The target was SWR1-complex protein 7 from Saccharomyces cerevisiae.

Target sequence: MDCPSNVVLLLLQLVLQRQQTLAHRDKSVDLQTLLKDPVIDNDVLVEFKTHKLVQLYGPQYCRDISLRGLKTMVTDIFANGIPKNAQSSGNDQPVTVVDLANYYYMQRINELQNTELPQLKEALLTRLEHMI

Starting antibody Fv, numbered sequentially along each chain: VH: QVQLVQSGAEVKKPGASVKVSCKASGYTFTDYILHWVRQAPGQGLEWVGWISPNSGDTFYAQKFRGRVTMTRDTSISTAYMELSRLRSDDTAVYYCARVNLELFFFPSPLDPWGRGTLVTVSS VL: QAVLTQPPSVSGAPGQRVTISCTGSSSNLREFMPVHWYQQLPGTAPKLLIYENNRRPSGVPDRFSGSKSGTSASLAITGLQAEDEADYYCQSFDSSILDVVFGGGTQLTVL

This is the structural model for those sequences.
Amino acid sequence: MDCPSNVVLLLLQLVLQRQQTLAHRDKSVDLQTLLKDPVIDNDVLVEFKTHKLVQLYGPQYCRDISLRGLKTMVTDIFANGIPKNAQSSGNDQPVTVVDLANYYYMQRINELQNTELPQLKEALLTRLEHMI
Amino acid sequence: QVQLVQSGAEVKKPGASVKVSCKASGYTFTDYILHWVRQAPGQGLEWVGWISPNSGDTFYAQKFRGRVTMTRDTSISTAYMELSRLRSDDTAVYYCARVNLELFFFPSPLDPWGRGTLVTVSS
Amino acid sequence: QAVLTQPPSVSGAPGQRVTISCTGSSSNLREFMPVHWYQQLPGTAPKLLIYENNRRPSGVPDRFSGSKSGTSASLAITGLQAEDEADYYCQSFDSSILDVVFGGGTQLTVL
């Protein structure tokens, strides 16, 4: 999928938050089922599309995404799963949206520390050199 | 400076309700989840739940579902936690705490914390 | 509800190294769930000390460090100082019910 990792992380957090809300509102809804097969509805879609991170960093595909497109994106994220070396040993449990969110969160922290902060620091230093 | 200022101590009788407030300053109130955590005297930390100030969505620890209600008033950057049908074992300091990172509900760390509100339940 | 197990107390002399363990059950915690650590000085609110297993917020001395392996995490304090005398809590998450979970706390005594 073409969306940046920070946009994917946002989507997973919004999806996770939605499942918690749905299960909290309705005691008959099983949270564990929702975590393995989340509901993607218009509330998630609107919150995702209007979010400042999508507006700032999302490619036009993400900014213009339909509900069907969003469901497909989540399905693809689940299908790609988590690298084997990032999982607990020997656990056969299905991947949940929590697992995916945690994985992308840790990846995002690594990107910020190892790449984006150094790049931002260099850009800021270049701007300071041009101020007289 | 980011600050969370909590309401003053409360003394309540069993069966009553208490409403604790947490006023935020120094940041955009609607951008960060707020958690409530309590600590009984001489005991450890116990998570109560969280509220999204943006949407008003809440999620409560199973132990407190049916007795706790979390709300907020975005016009004054204030969150509230109400605990009903109080028991003596609800005596604790109740903290509000903000997630450290913008818009990460799970698994974000909590920073900063309010100073706490002592709620004493005694007959 | 998930349980994070910490030793009830640890002690050390000034200048020494101490470690505080935090162990979760595999049934409720997954290996990549982050662990955060809080310091609570007597009579004060908890303060974030370590986040994301091993990262320090601004203002926390580098003599505090964290690590995690599987469902077990450790806080290490080197160059122990009298001001480190406090309660220390680990925090993680129960992936099955999505609750925030705190360890029972560890009282650190400095001789």

None of these antibodies was made or assayed, and all structures and outcomes are predictions.

The first variant carried heavy-chain Leu103Phe in CDR-H3, where leucine only grazed target His51. It outperformed the starting design in silico by a wide margin and became the reference. The phenylalanine packed against target His51, Lys52 and Leu53, suggesting that its broad ring covered a surface that leucine could scarcely reach.

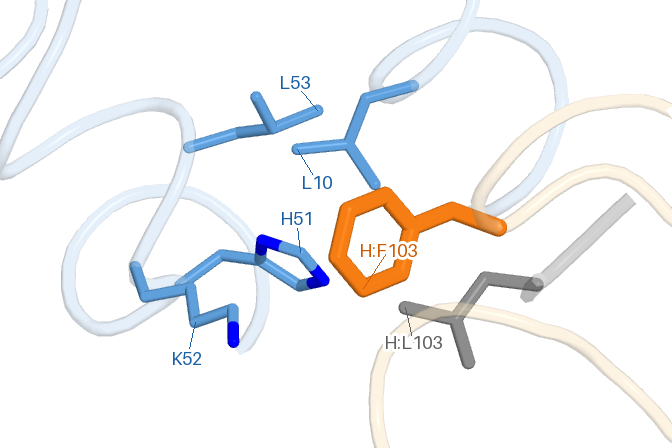
Heavy-chain Leu103Phe beside target His51, Lys52 and Leu53, with the old side chain gray, the new one orange and target residues blue. Dashes in these pictures mark polar contacts in a single prediction; only those that persist from model to model count as bonds in the text.

Heavy-chain Pro107Phe replaced a CDR-H3 proline resting on target Asn102 and Tyr105. The substitution was predicted to be deleterious. Phenylalanine reached target Val98, Ala101 and Asn102 but left Tyr105, which also lost its hydrogen bond to heavy-chain Asn100. Proline restricts the backbone and may have held the loop in a favorable shape.

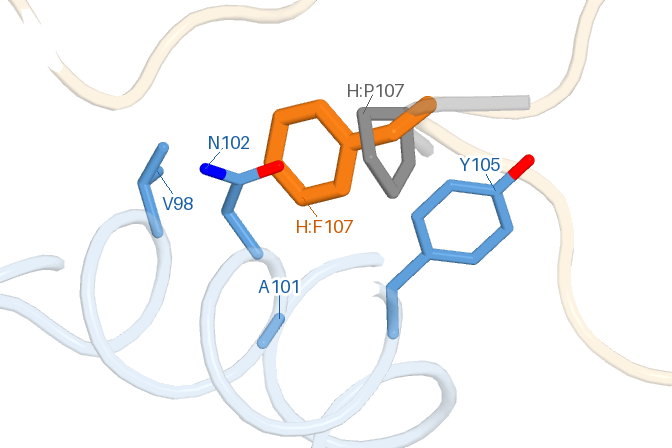
Heavy-chain Pro107Phe with target Val98, Ala101, Asn102 and Tyr105.

In CDR-H2, heavy-chain Asn54Tyr changed a residue in marginal contact with target His51. Predicted to be beneficial, it joined heavy-chain Phe103 in the reference. Tyrosine lay against target His51 and Lys52 and hydrogen-bonded to the Lys52 backbone, probably extending the patch already engaged by CDR-H3.

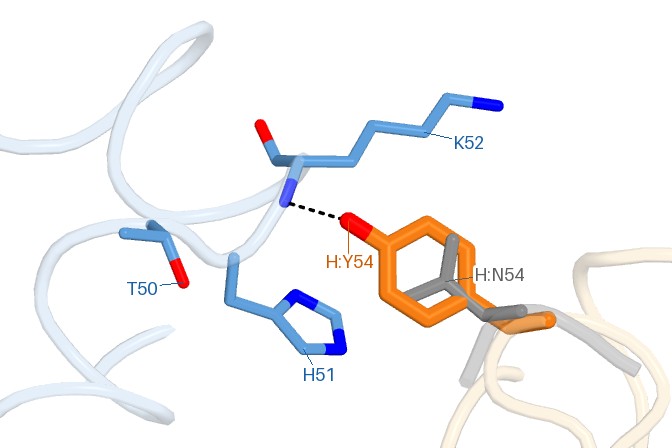
Heavy-chain Asn54Tyr with target Thr50, His51 and Lys52.

Light-chain Glu31Thr shortened a CDR-L1 residue that brushed target Ser88 and Asn91. This variant slightly underperformed the reference in silico. Threonine hydrogen-bonded to target Gln93 and, through its backbone, to Ser89. However, heavy-chain Phe106 lost its contacts with target Gln13, Leu16 and Val98, which may have outweighed those gains.

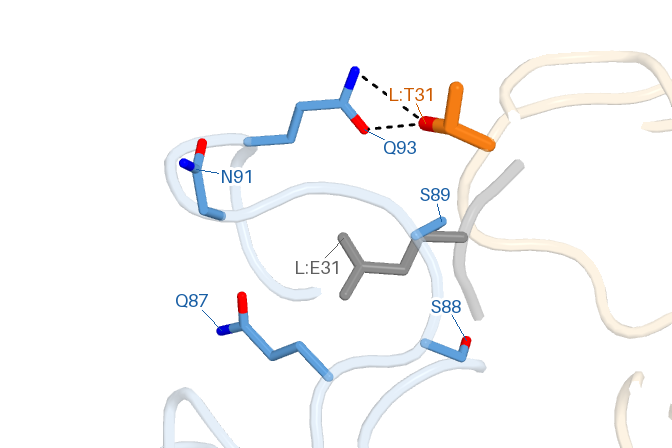
Light-chain Glu31Thr with target Ser88, Ser89, Asn91 and Gln93.

Heavy-chain Tyr54Gln exchanged the ring lying on target His51 and Lys52 for a flexible amide. The predicted effect was strongly deleterious. Glutamine made only glancing contact with His51 and no hydrogen bond to the Lys52 backbone, so polarity alone seemed unable to replace tyrosine's shape and reach.

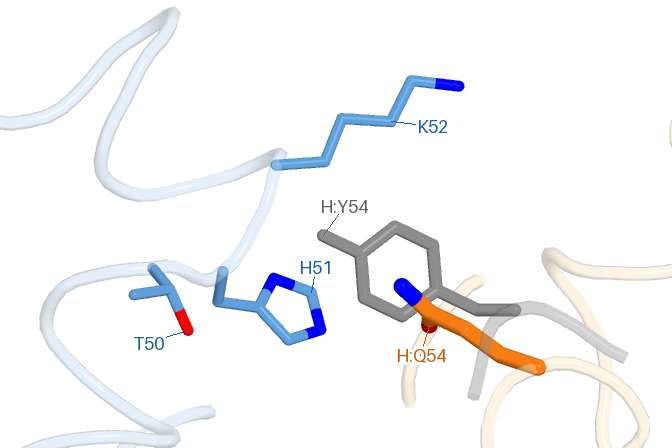
Heavy-chain Tyr54Gln with target Thr50, His51 and Lys52.

Heavy-chain Phe106Ile altered a CDR-H3 residue whose ring touched target Leu16, Val98 and Asn102 and whose backbone hydrogen-bonded to Gln13. In silico, it underperformed the reference. Isoleucine kept the backbone bond and the Leu16 contact but lost the other two. Although hydrophobic, it was probably too small to bridge these helical target residues.

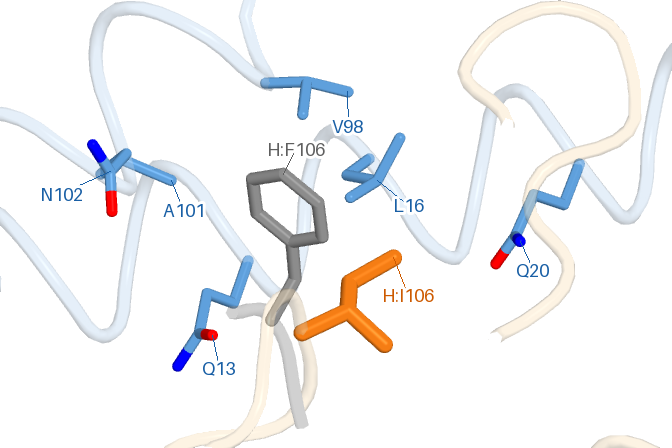
Heavy-chain Phe106Ile with target Gln13, Leu16, Val98 and Asn102.

Heavy-chain Tyr54Ser put serine in place of the tyrosine contacting target His51 and Lys52. It was predicted to be highly deleterious. Serine had no persistent contact with the target. Like asparagine and glutamine, it could form hydrogen bonds but lacked the ring that apparently supplied packing and positioned the polar group.

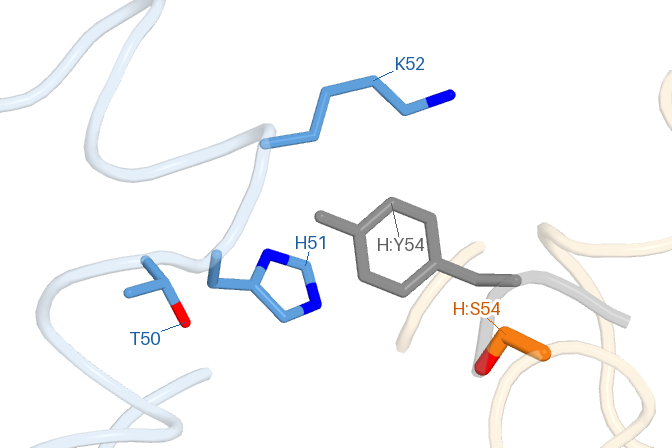
Heavy-chain Tyr54Ser with target Thr50, His51 and Lys52.

In CDR-L3, light-chain Ile97Leu changed a residue that hydrogen-bonded through its backbone to target Gln20. The prediction was essentially neutral, and the reference kept isoleucine. Leucine made the same bond, as might be expected of an interaction that did not involve the side chain.

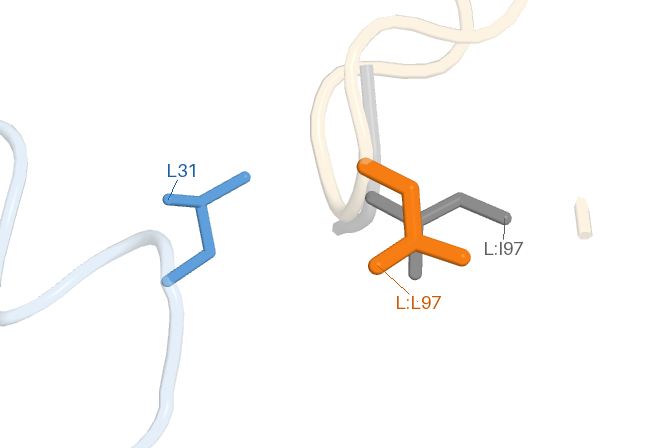
Light-chain Ile97Leu with target Leu31.

Heavy-chain Phe103Leu restored the original leucine where the reference's ring sat against target His51 and Leu53. The variant underperformed greatly in silico. No reliable binding pose emerged, so its contacts could not be interpreted, but the result suggested that heavy-chain Tyr54 could not compensate for losing this ring.

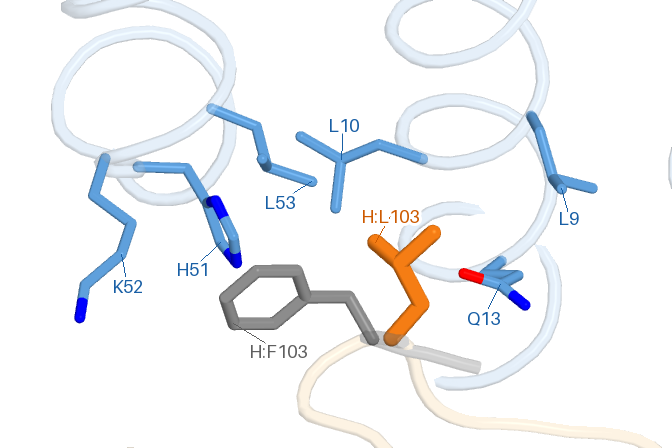
Heavy-chain Phe103Leu with target His51, Lys52 and Leu53.

Heavy-chain Phe106Glu introduced a negative charge where phenylalanine met target Leu16, Val98 and Asn102. This was predicted to be severely deleterious. The complex could not be modelled with confidence; one plausible reason was the cost of stripping water from a carboxylate at a largely nonpolar site.

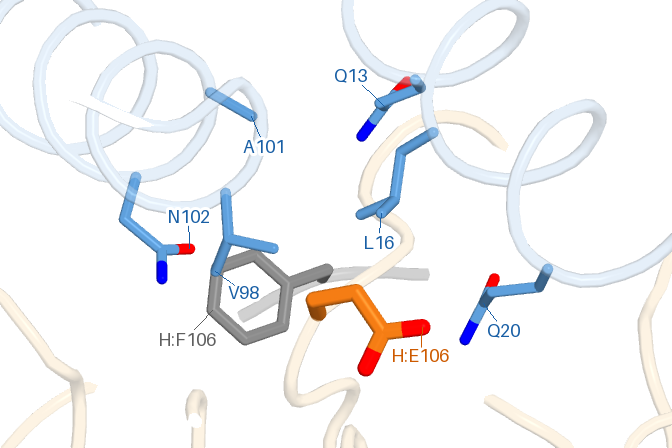
Heavy-chain Phe106Glu with target Gln13, Leu16, Val98 and Asn102.

Light-chain Met33Trp enlarged a CDR-L1 residue that leaned on target Val98. It underperformed the reference in silico by a large margin. Tryptophan touched both Val98 and Asn102 of the target, but heavy-chain Tyr54 lost its His51 packing and Lys52 hydrogen bond, and heavy-chain Asn100 lost its bond to target Tyr105. The bulky indole may have shifted the whole antibody.

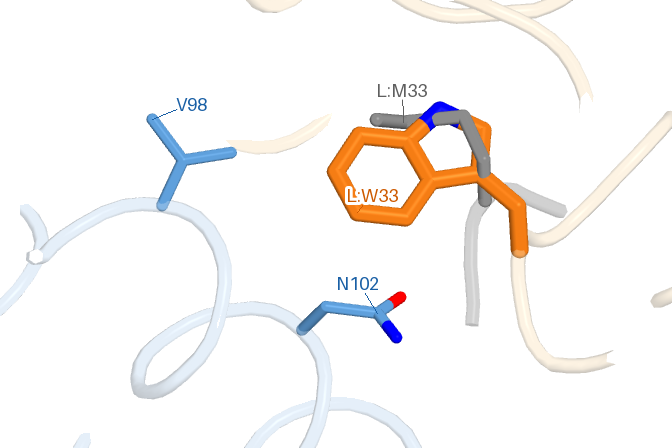
Light-chain Met33Trp with target Val98 and Asn102, the old binder superimposed on the new pose.

Light-chain Glu31Gln removed the charge from the residue skimming target Ser88 and Asn91. It was predicted to be roughly neutral and was not retained. Glutamine packed against Ser88 and formed hydrogen bonds with it, including to its backbone. Losses elsewhere, such as the contact of heavy-chain Phe106 with target Leu16, may have offset this.

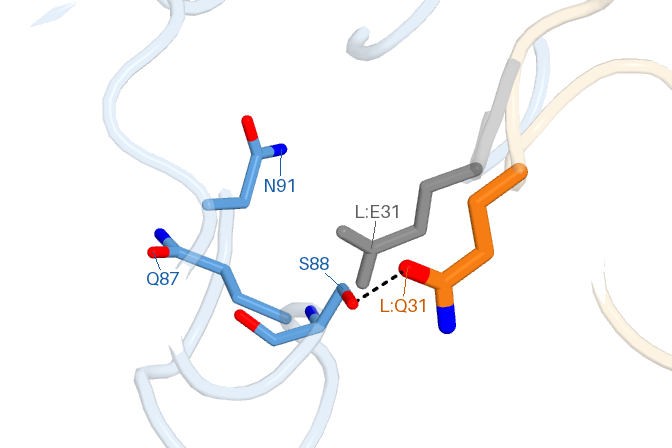
Light-chain Glu31Gln with target Gln87, Ser88 and Asn91.

Heavy-chain Pro107His placed an imidazole where proline contacted target Asn102 and Tyr105. The computed effect was deleterious. Histidine kept only the Asn102 contact. Both replacements at this position had thus given up Tyr105, consistent with a need for proline's compact, constrained shape.

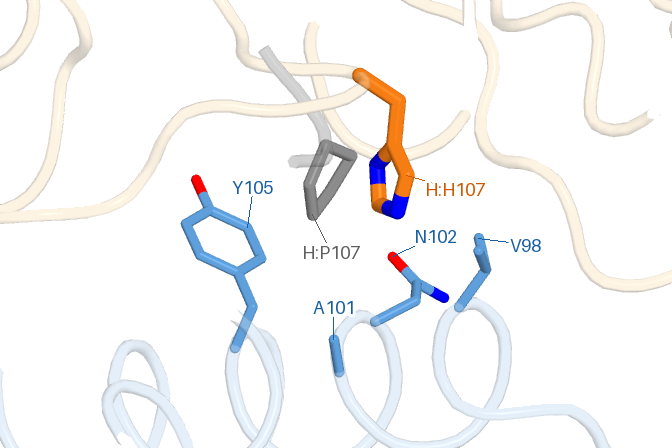
Heavy-chain Pro107His with target Val98, Ala101, Asn102 and Tyr105.

Heavy-chain Phe104Thr swapped a CDR-H3 ring touching target Gln13 and Tyr105 for a small polar side chain. This variant outperformed the reference in silico and replaced it. Threonine retained only the Gln13 contact, and nothing was gained elsewhere, so the contacts did not explain the improvement.

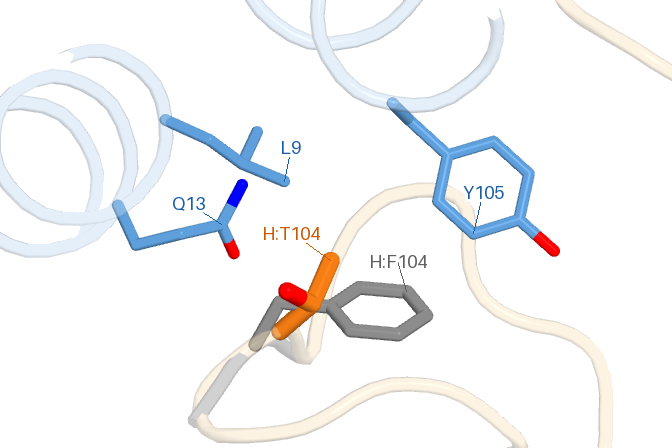
Heavy-chain Phe104Thr with target Leu9, Gln13 and Tyr105.

Light-chain Glu31Asn replaced a glutamate that, in the updated reference, packed against and hydrogen-bonded to target Ser88. With a near-neutral predicted effect, it left the reference unchanged. Asparagine stayed on Ser88 and also bonded to the backbone of target Ser89, suggesting that this loop could accommodate several polar partners.

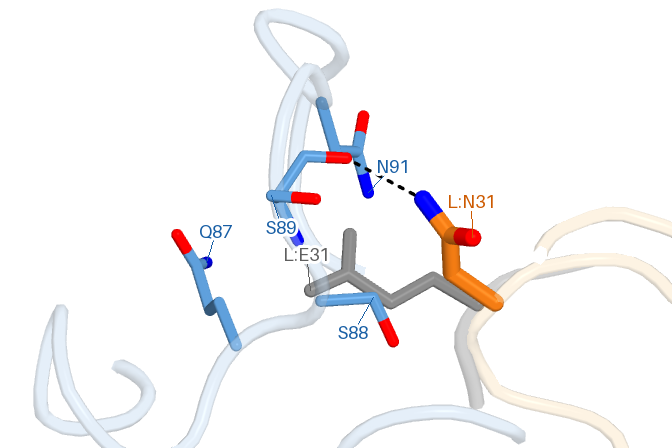
Light-chain Glu31Asn with target Gln87, Ser88, Ser89 and Asn91.

The best design combined heavy-chain Asn54Tyr, Leu103Phe and Phe104Thr with the original light chain. It far outperformed the starting design in silico, and its interface was predicted with confidence.

Final sequence: VH: QVQLVQSGAEVKKPGASVKVSCKASGYTFTDYILHWVRQAPGQGLEWVGWISPYSGDTFYAQKFRGRVTMTRDTSISTAYMELSRLRSDDTAVYYCARVNLEFTFFPSPLDPWGRGTLVTVSS VL: QAVLTQPPSVSGAPGQRVTISCTGSSSNLREFMPVHWYQQLPGTAPKLLIYENNRRPSGVPDRFSGSKSGTSASLAITGLQAEDEADYYCQSFDSSILDVVFGGGTQLTVL

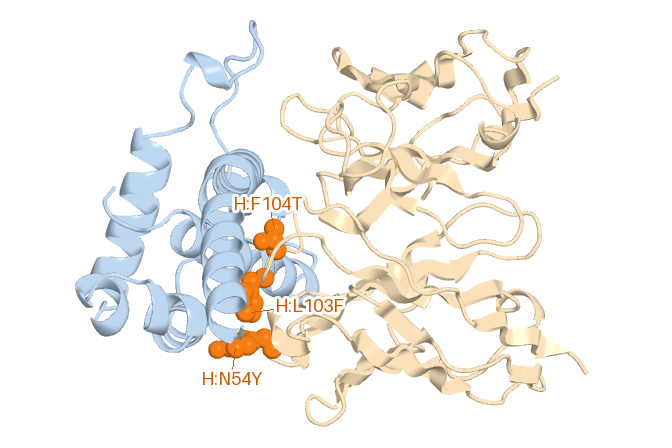
The final complex, with the target pale blue, the binder pale orange and the side chains from heavy-chain Asn54Tyr, Leu103Phe and Phe104Thr as orange spheres.

Overall, the predictions favored aromatic side chains at two target patches. The surface from His51 to Leu53 was best served by heavy-chain Phe103 and Tyr54, the latter adding a hydrogen bond to the target backbone. The patch formed by target Leu16, Val98, Ala101 and Asn102 favored heavy-chain Phe106. Nearby, heavy-chain Pro107 was preferred against target Asn102 and Tyr105, and the smaller heavy-chain Thr104 beside target Gln13, which also hydrogen-bonded to the CDR-H3 backbone.

Light-chain position 31 tolerated glutamate, glutamine or asparagine, with threonine slightly disfavored. The predictions argued against smaller polar residues at heavy-chain 54, leucine at heavy-chain 103, isoleucine and especially glutamate at heavy-chain 106, and aromatic bulk at heavy-chain 107 or light-chain 33, where new local contacts came at the expense of existing ones.